The target is bifunctional 4-hydroxy-2-oxoglutarate aldolase/2-dehydro-3-deoxy-phosphogluconate aldolase.

Target sequence: MNKEFLLQHLRTAGVLGVIRLQRGEDFVEIVRRLFEGGLSCIEITADTPGALRAVEEIIVKVENVVTGVGTVLDGPTARQAILAGAKFLVTPTVKLDVLEVAHRYGVPAIIGAMTPTEILTAWEAGADMVKVFPASVLGPKYLQEIHGPLPQIPLVPTGGITAENAGDFIRAGAAAVCVGSWLVDKKAIAEGRLEVLTERARQLVEAVRKARES

Starting minibinder sequence: KTKEEKEHLRKQLPVLTDNFIQHLKDWIKYLKKAKEKGEKGDIEALKKAIKIFKFFLAFYGGNFNRLIKKLNE

Backbone model:
Amino acid sequence: MNKEFLLQHLRTAGVLGVIRLQRGEDFVEIVRRLFEGGLSCIEITADTPGALRAVEEIIVKVENVVTGVGTVLDGPTARQAILAGAKFLVTPTVKLDVLEVAHRYGVPAIIGAMTPTEILTAWEAGADMVKVFPASVLGPKYLQEIHGPLPQIPLVPTGGITAENAGDFIRAGAAAVCVGSWLVDKKAIAEGRLEVLTERARQLVEAVRKARES
Amino acid sequence: KTKEEKEHLRKQLPVLTDNFIQHLKDWIKYLKKAKEKGEKGDIEALKKAIKIFKFFLAFYGGNFNRLIKKLNE
Repeated sequence: MNKEFLLQHLRTAGVLGVIRLQRGEDFVEIVRRLFEGGLSCIEITADTPGALRAVEEIIVKVENVVTGVGTVLDGPTARQAILAGAKFLVTPTVKLDVLEVAHRYGVPAIIGAMTPTEILTAWEAGADMVKVFPASVLGPKYLQEIHGPLPQIPLVPTGGITAENAGDFIRAGAAAVCVGSWLVDKKAIAEGRLEVLTERARQLVEAVRKARES
Repeated sequence: KTKEEKEHLRKQLPVLTDNFIQHLKDWIKYLKKAKEKGEKGDIEALKKAIKIFKFFLAFYGGNFNRLIKKLNE
């Protein structure tokens, strides 16, 4: 898979879904239901039980969704995620060893950071995008402030994002938004109400699309 | 396949089509810019854009083929 294609796909999709679960759920069905709402990019967190096996299964069975691995904390985990077929890697903080492995194998890396120094450090080390956490606390204006001196750095806000505020972040210059627990509702999954995931994915994708059109 | 499974398969094709259309709009913009660069002498920029566009076509073409095959089963 071409790295530049994957990065363009992530930008155009505008939404990255984060799947973090504590037990073996039917990840294929969960991802399929998210796709029915229009979500086409996801990451499985590496701390999710069975994460790499889930990635292998999703890639074969839900090929229309670009699947990565998040919460990658070191080079060996990055290598294992790539071997499982992850199309991109996401870190929660600046992890230069993960970046090095990602670049070695031509895989996009979305590197977690918060402050201008951390953001620039990640970018100069070769991050393809920088994941900014905690987005809801920092607010959309934070992205505008960072882009004043650093307009070249694609930012992906994460933390506290829903369909209600995603558009604000997009209008503030976000390359995409990253959404976790609001989208992948654990209670709805436990109760077998997977249509909630489809509806929330639909709302989120539409919110991003509308913000880009304005 | 159950009734529920068939209904979910039918829902996926319009979603995949919409995703393709949104991505194609962006690719048209990129290709137009690459064409302009090629006209100014940077043929390597145009070659690179065309190469990446081929990956885009392969990705969606493969996904459409697989989904349509499942729907015809």

Every structure and outcome here comes from computation, and none from measurement.

Step 1. Binder Leu16 rests against target Phe35 and Asn64, and binder Asp26 hydrogen-bonds to target Thr12. Is the Leu16Pro + Asp26Arg variant predicted to bind worse than the starting design, the first incumbent?

Prediction: Yes, far worse, with no reliable binding pose. Proline may disrupt the first helix and arginine may fit poorly beside target Thr12, but their effects cannot be separated.

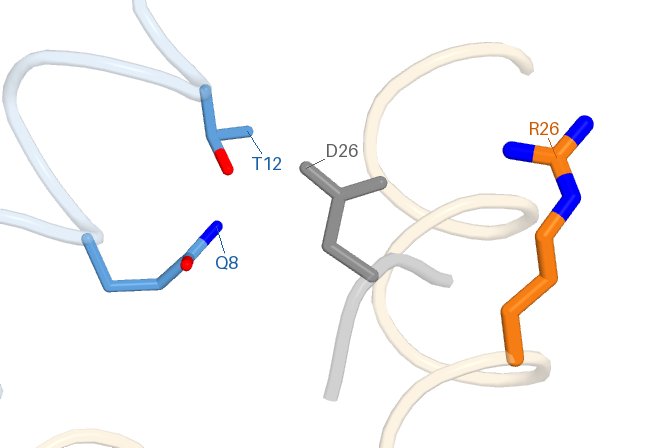
Asp26Arg overlaid on the incumbent's pose near target Gln8 and Thr12, with the old side chain gray, the new one orange and target residues blue. In every panel, a dashed line is a polar contact in that particular model; the text follows the consensus of the predictions, so the two can differ.

Step 2. Binder His23 contacts target His9 and Thr12, and binder Arg66 forms a salt bridge with target Glu63. How does His23Ser + Arg66Thr compare with the incumbent in predicted affinity?

Prediction: It falls far short, and its placement is uncertain. The shorter side chains plausibly give up both packing and a charge pair.

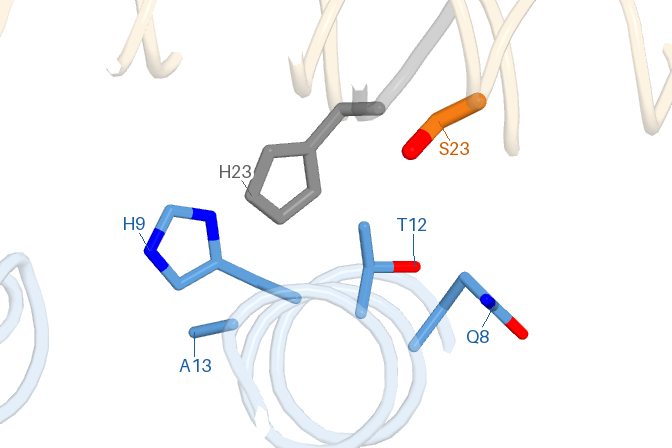
His23Ser overlaid on the incumbent's pose near target His9, Thr12 and Ala13.

Step 3. What is the expected effect of His23Gln alone, replacing the ring that lies against target His9 and Thr12?

Prediction: Binding is expected to diminish greatly, and no dependable pose emerges. Glutamine can still hydrogen-bond, which suggests that histidine's flat shape matters against this target helix.

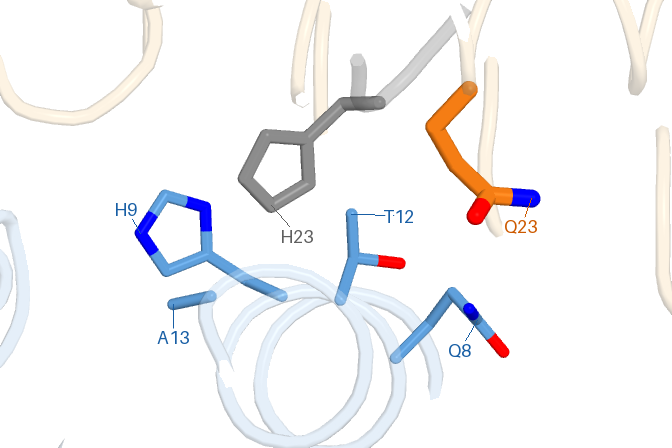
His23Gln overlaid on the incumbent's pose near target His9, Thr12 and Ala13.

Step 4. Phe55, in the binder's second helix, touches target Asn2 and Phe5. Say we make Phe55Leu: gain, loss or no real change in modelled binding?

Prediction: No real change, so the incumbent stays. Leucine reaches the same partners, suggesting that an aromatic ring is dispensable here.

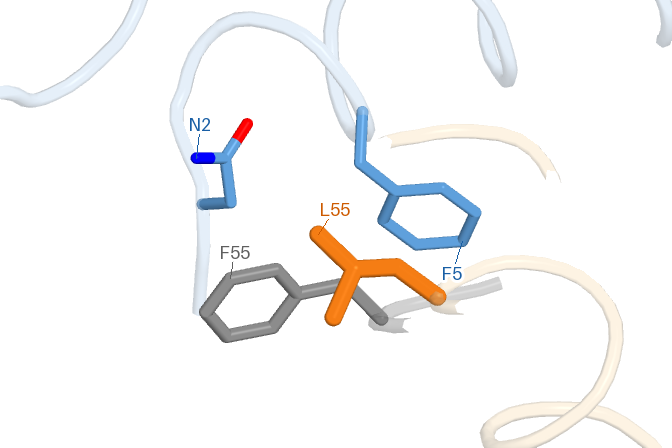
Phe55Leu beside target Asn2 and Phe5.

Step 5. Binder His8 lies against target Arg33 and hydrogen-bonds to target Glu36. Is the His8Tyr variant predicted to bind worse than the incumbent?

Prediction: Yes, worse, and it cannot be placed with confidence. The longer tyrosine may be unable to reproduce histidine's hydrogen-bond geometry.

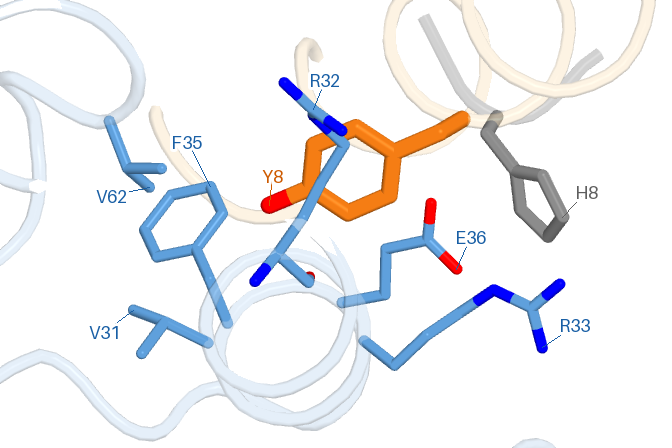
His8Tyr overlaid on the incumbent's pose near target Arg32, Arg33 and Glu36.

Step 6. Tyr30, in the binder's first helix, makes no consistent contact with the target. How does Tyr30Val compare with the incumbent in predicted affinity?

Prediction: It outperforms the incumbent and replaces it. Valine only grazes target Gln8, so the contacts do not explain the gain.

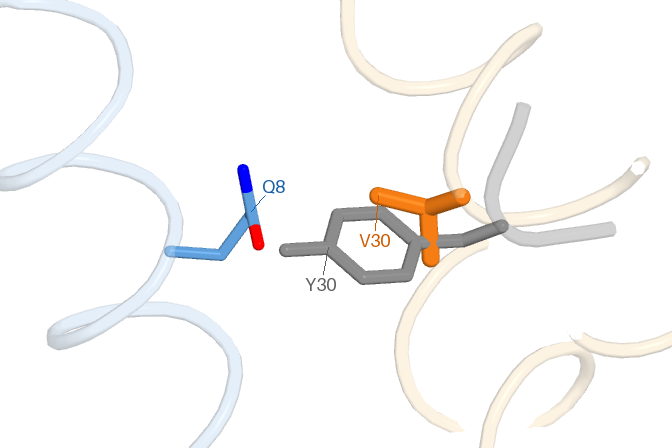
Tyr30Val beside target Gln8.

Step 7. Binder Gln22 leans on target Arg209. What is the expected effect of Gln22Tyr?

Prediction: Binding is expected to improve greatly, and the substitution is carried forward. Tyrosine lies against target Thr12 and Arg209 and hydrogen-bonds to target Arg212. Binder Asn19 and Asp26 gain hydrogen bonds to the target's Gly38 backbone and Gln8, respectively. By spanning two target helices, the ring may steady this whole region.

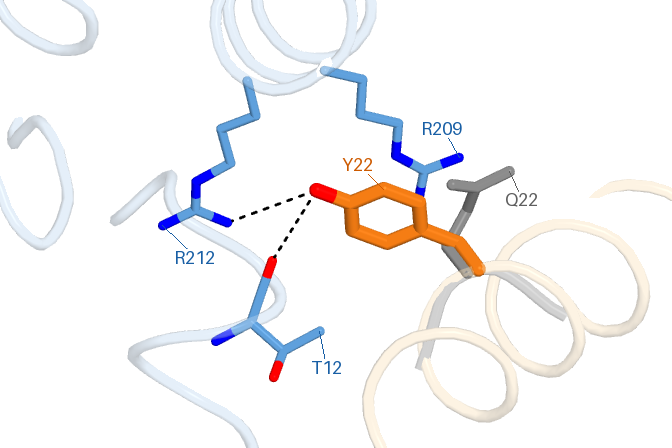
Gln22Tyr among target Thr12, Arg209 and Arg212.

Step 8. Binder Tyr22 engages target Thr12, Arg209 and Arg212, while binder Phe55 touches target Asn2 and Phe5. Say we make Tyr22Gln + Phe55Trp: gain, loss or no real change in modelled binding?

Prediction: A large loss. Tryptophan adds contact with target Met1, but glutamine keeps only target Arg209, and neighbouring hydrogen bonds disappear. Undoing step 7 could account for the loss, so tryptophan is not necessarily harmful.

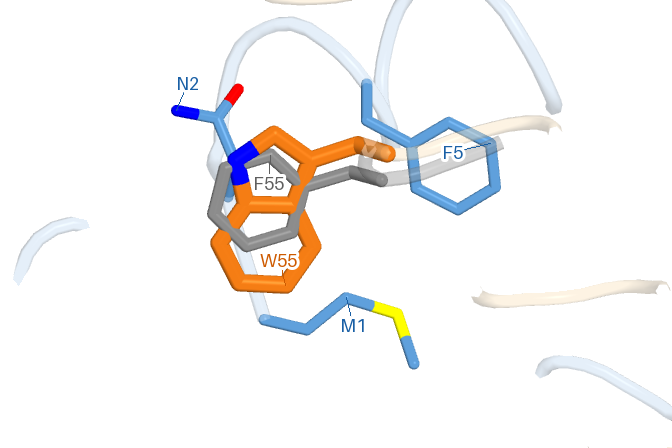
Phe55Trp beside target Met1, Asn2 and Phe5.

Step 9. Binder Asn63 sits against target Asn64 and hydrogen-bonds to its backbone. Is the Asn63His variant predicted to bind worse than the incumbent?

Prediction: Yes, worse. Histidine touches target Glu63 and Asn64, but its hydrogen bond moves to the Glu63 backbone, and binder Asn19 loses its bond to target Gly38. The bulkier ring may shift how the binder sits on this loop.

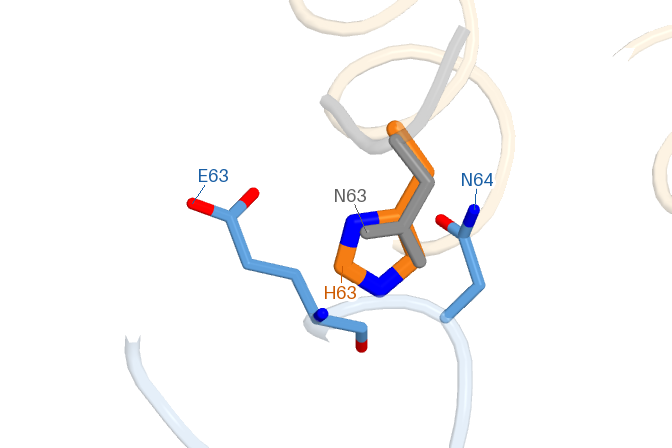
Asn63His beside target Glu63 and Asn64.

Step 10. Binder Phe55 still contacts target Asn2 and Phe5. How does Phe55Tyr compare with the incumbent in predicted affinity?

Prediction: It matches the incumbent closely and is not kept. The partners are unchanged, and the added hydroxyl appears to contribute little.

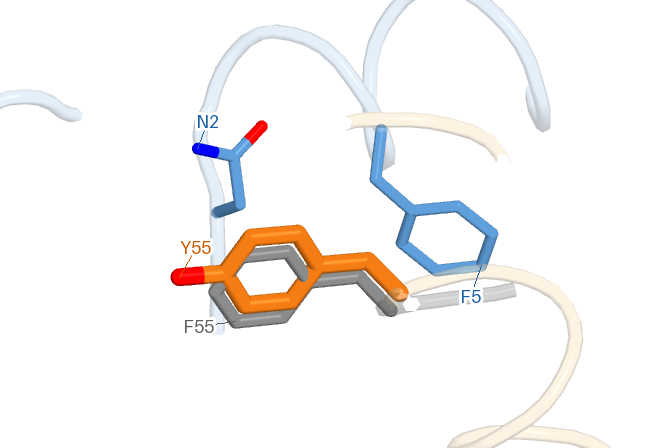
Phe55Tyr beside target Asn2 and Phe5.

Step 11. Binder Lys11 just brushes target Glu36, and binder Gln12 rests on target Phe35. What is the expected effect of Lys11Ile + Gln12Glu?

Prediction: Binding is expected to improve, and this variant becomes the incumbent. Isoleucine settles against target Glu36. Glutamate keeps the Phe35 contact and forms a salt bridge with target Arg32, as does binder Glu5. These gains seem to outweigh the like charge of nearby target Glu36 and the loss of binder Tyr22's hydrogen bond to target Arg212. Neither substitution can be credited alone.

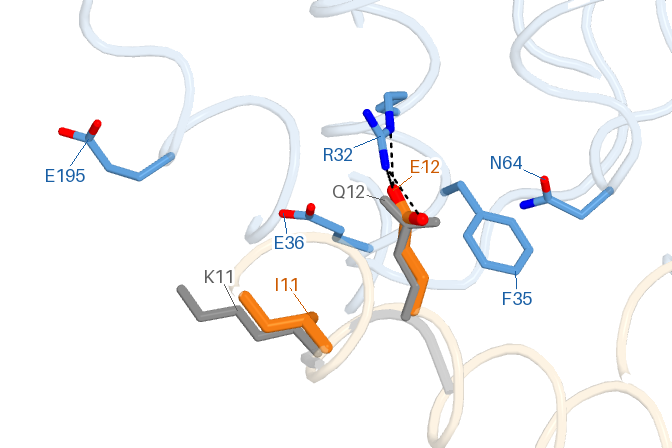
Lys11Ile + Gln12Glu near target Arg32, Phe35 and Glu36.

Step 12. Say we make Phe55Thr, putting a small polar residue where the binder's ring meets target Asn2 and Phe5. Gain, loss or no real change in modelled binding?

Prediction: No real change, and the incumbent stays. Threonine retains only target Phe5, suggesting that the Asn2 contact counts for little.

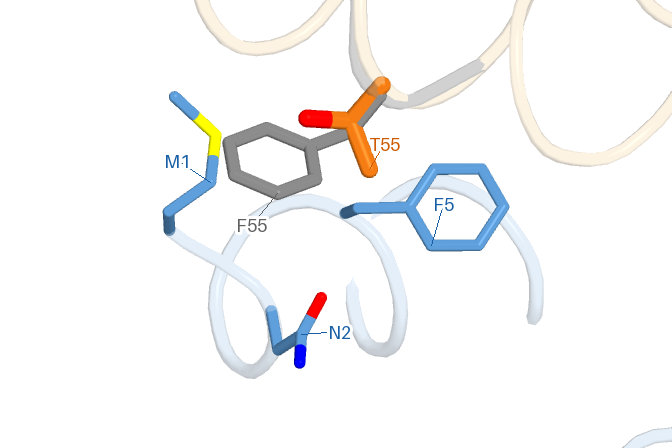
Phe55Thr near target Met1, Asn2 and Phe5.

Step 13. Binder Glu12 pairs with target Arg32, and both it and binder Leu16 touch target Phe35. Is the Glu12Leu + Leu16Phe variant predicted to bind worse than the incumbent?

Prediction: Yes, far worse, with no trustworthy pose. Leucine cannot form the salt bridge, and phenylalanine may crowd target Phe35; either or both could be responsible.

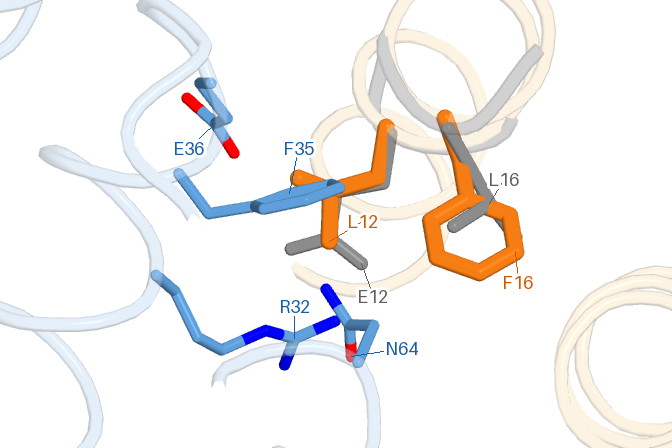
Glu12Leu + Leu16Phe overlaid on the incumbent's pose near target Arg32, Phe35, Glu36 and Asn64.

Step 14. Binder Tyr22 lies on target Thr12 and Arg209, while binder Phe59 nestles among target Met1, Phe5, His9, Asn64 and Val66. How does Tyr22Phe + Phe59Leu compare with the incumbent in predicted affinity?

Prediction: It falls far short. Binder Phe22 keeps tyrosine's partners, whereas Leu59 reaches only target Phe5. Underfilling this largely hydrophobic patch is a likely cause, though the missing hydroxyl may also matter.

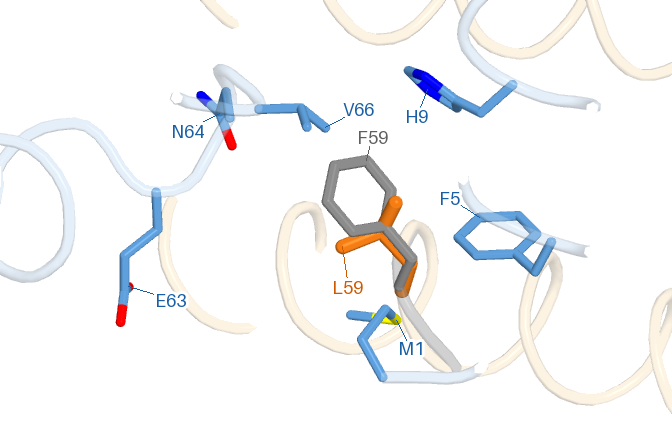
Phe59Leu among target Met1, Phe5, His9, Asn64 and Val66.

Step 15. What is the expected effect of Tyr22Gln alone, replacing the ring that spans target Thr12 and Arg209?

Prediction: Binding is expected to diminish. Glutamine touches only target Arg209, and binder Asn19, His23 and Asp26 lose their respective contacts with target Gly38, Ala13 and Gln8. This again suggests that the ring helps seat its neighbours.

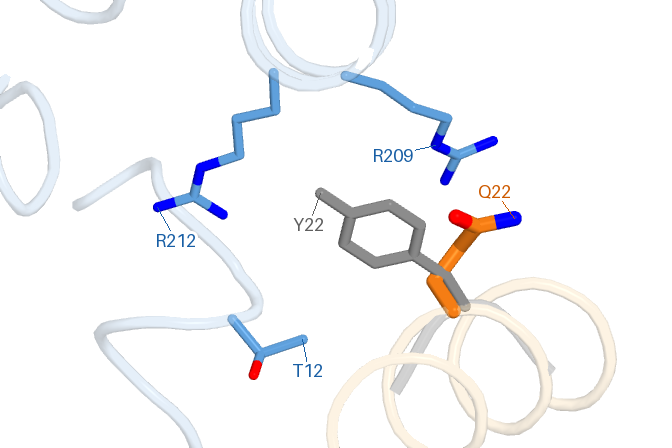
Tyr22Gln near target Thr12, Arg209 and Arg212.

Step 16. Binder His8 now hydrogen-bonds to target Glu29 and Glu36 and rests against target Arg32. Say we make His8Asn: gain, loss or no real change in modelled binding?

Prediction: Loss. Asparagine only skims target Arg32 and Glu36, and binder Glu5 loses its salt bridge. Since tyrosine also fares worse, this site seems to favor histidine's particular reach and hydrogen-bond geometry.

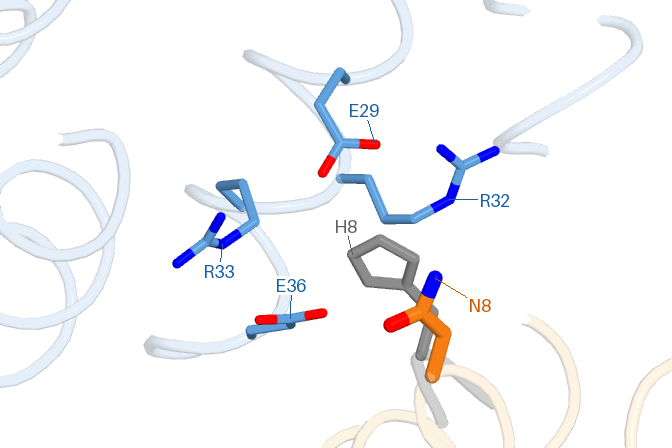
His8Asn near target Glu29, Arg32 and Glu36.

Step 17. Binder Val30 makes only glancing contact with target Gln8. Is the Val30Leu variant predicted to bind worse than the incumbent?

Prediction: No, they are comparable, and valine stays. Leucine sits more fully against target Gln8, apparently to little benefit.

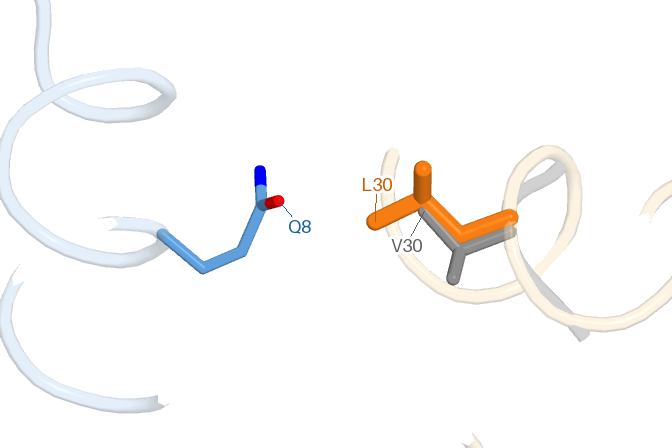
Val30Leu beside target Gln8.

The best design overall is the incumbent from step 11. It carries Lys11Ile + Gln12Glu + Gln22Tyr + Tyr30Val and is predicted to bind far better than the start, with a confidently modelled interface.

Final sequence: KTKEEKEHLRIELPVLTDNFIYHLKDWIKVLKKAKEKGEKGDIEALKKAIKIFKFFLAFYGGNFNRLIKKLNE

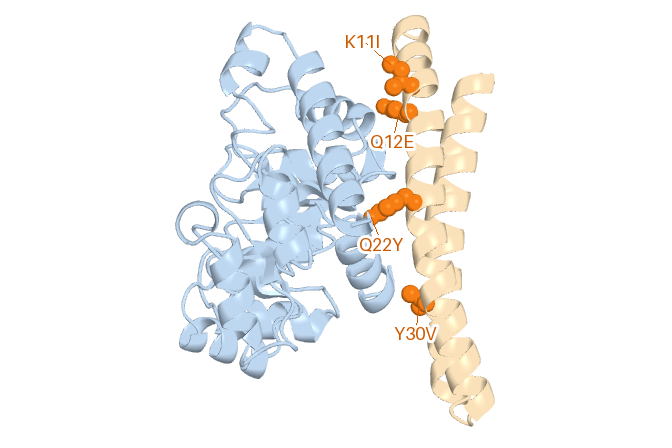
The final complex, with the target pale blue, the binder pale orange and side chains that differ from the start as orange spheres.

On the binder's first helix, the predictions favor tyrosine at 22 to span target Thr12 and Arg209, histidine at 23 against target His9 and Thr12, and histidine at 8 to reach target Glu29 and Glu36. They also favor binder Ile11 and Glu12 together, facing target Glu36 and Arg32, and valine or leucine at binder position 30. On the second helix, they favor Asn63 against the target's Asn64 backbone, and probably a large aromatic residue at 59. Binder position 55 is permissive, with phenylalanine, leucine, tyrosine and threonine faring alike.

The predictions disfavor glutamine at binder position 22 or 23, tyrosine or asparagine at 8, and histidine at 63. On the weaker evidence of paired substitutions, they also argue against proline or phenylalanine at 16, shrinking Phe59, reversing the charge of Asp26, and removing the salt bridges of binder Glu12 and Arg66.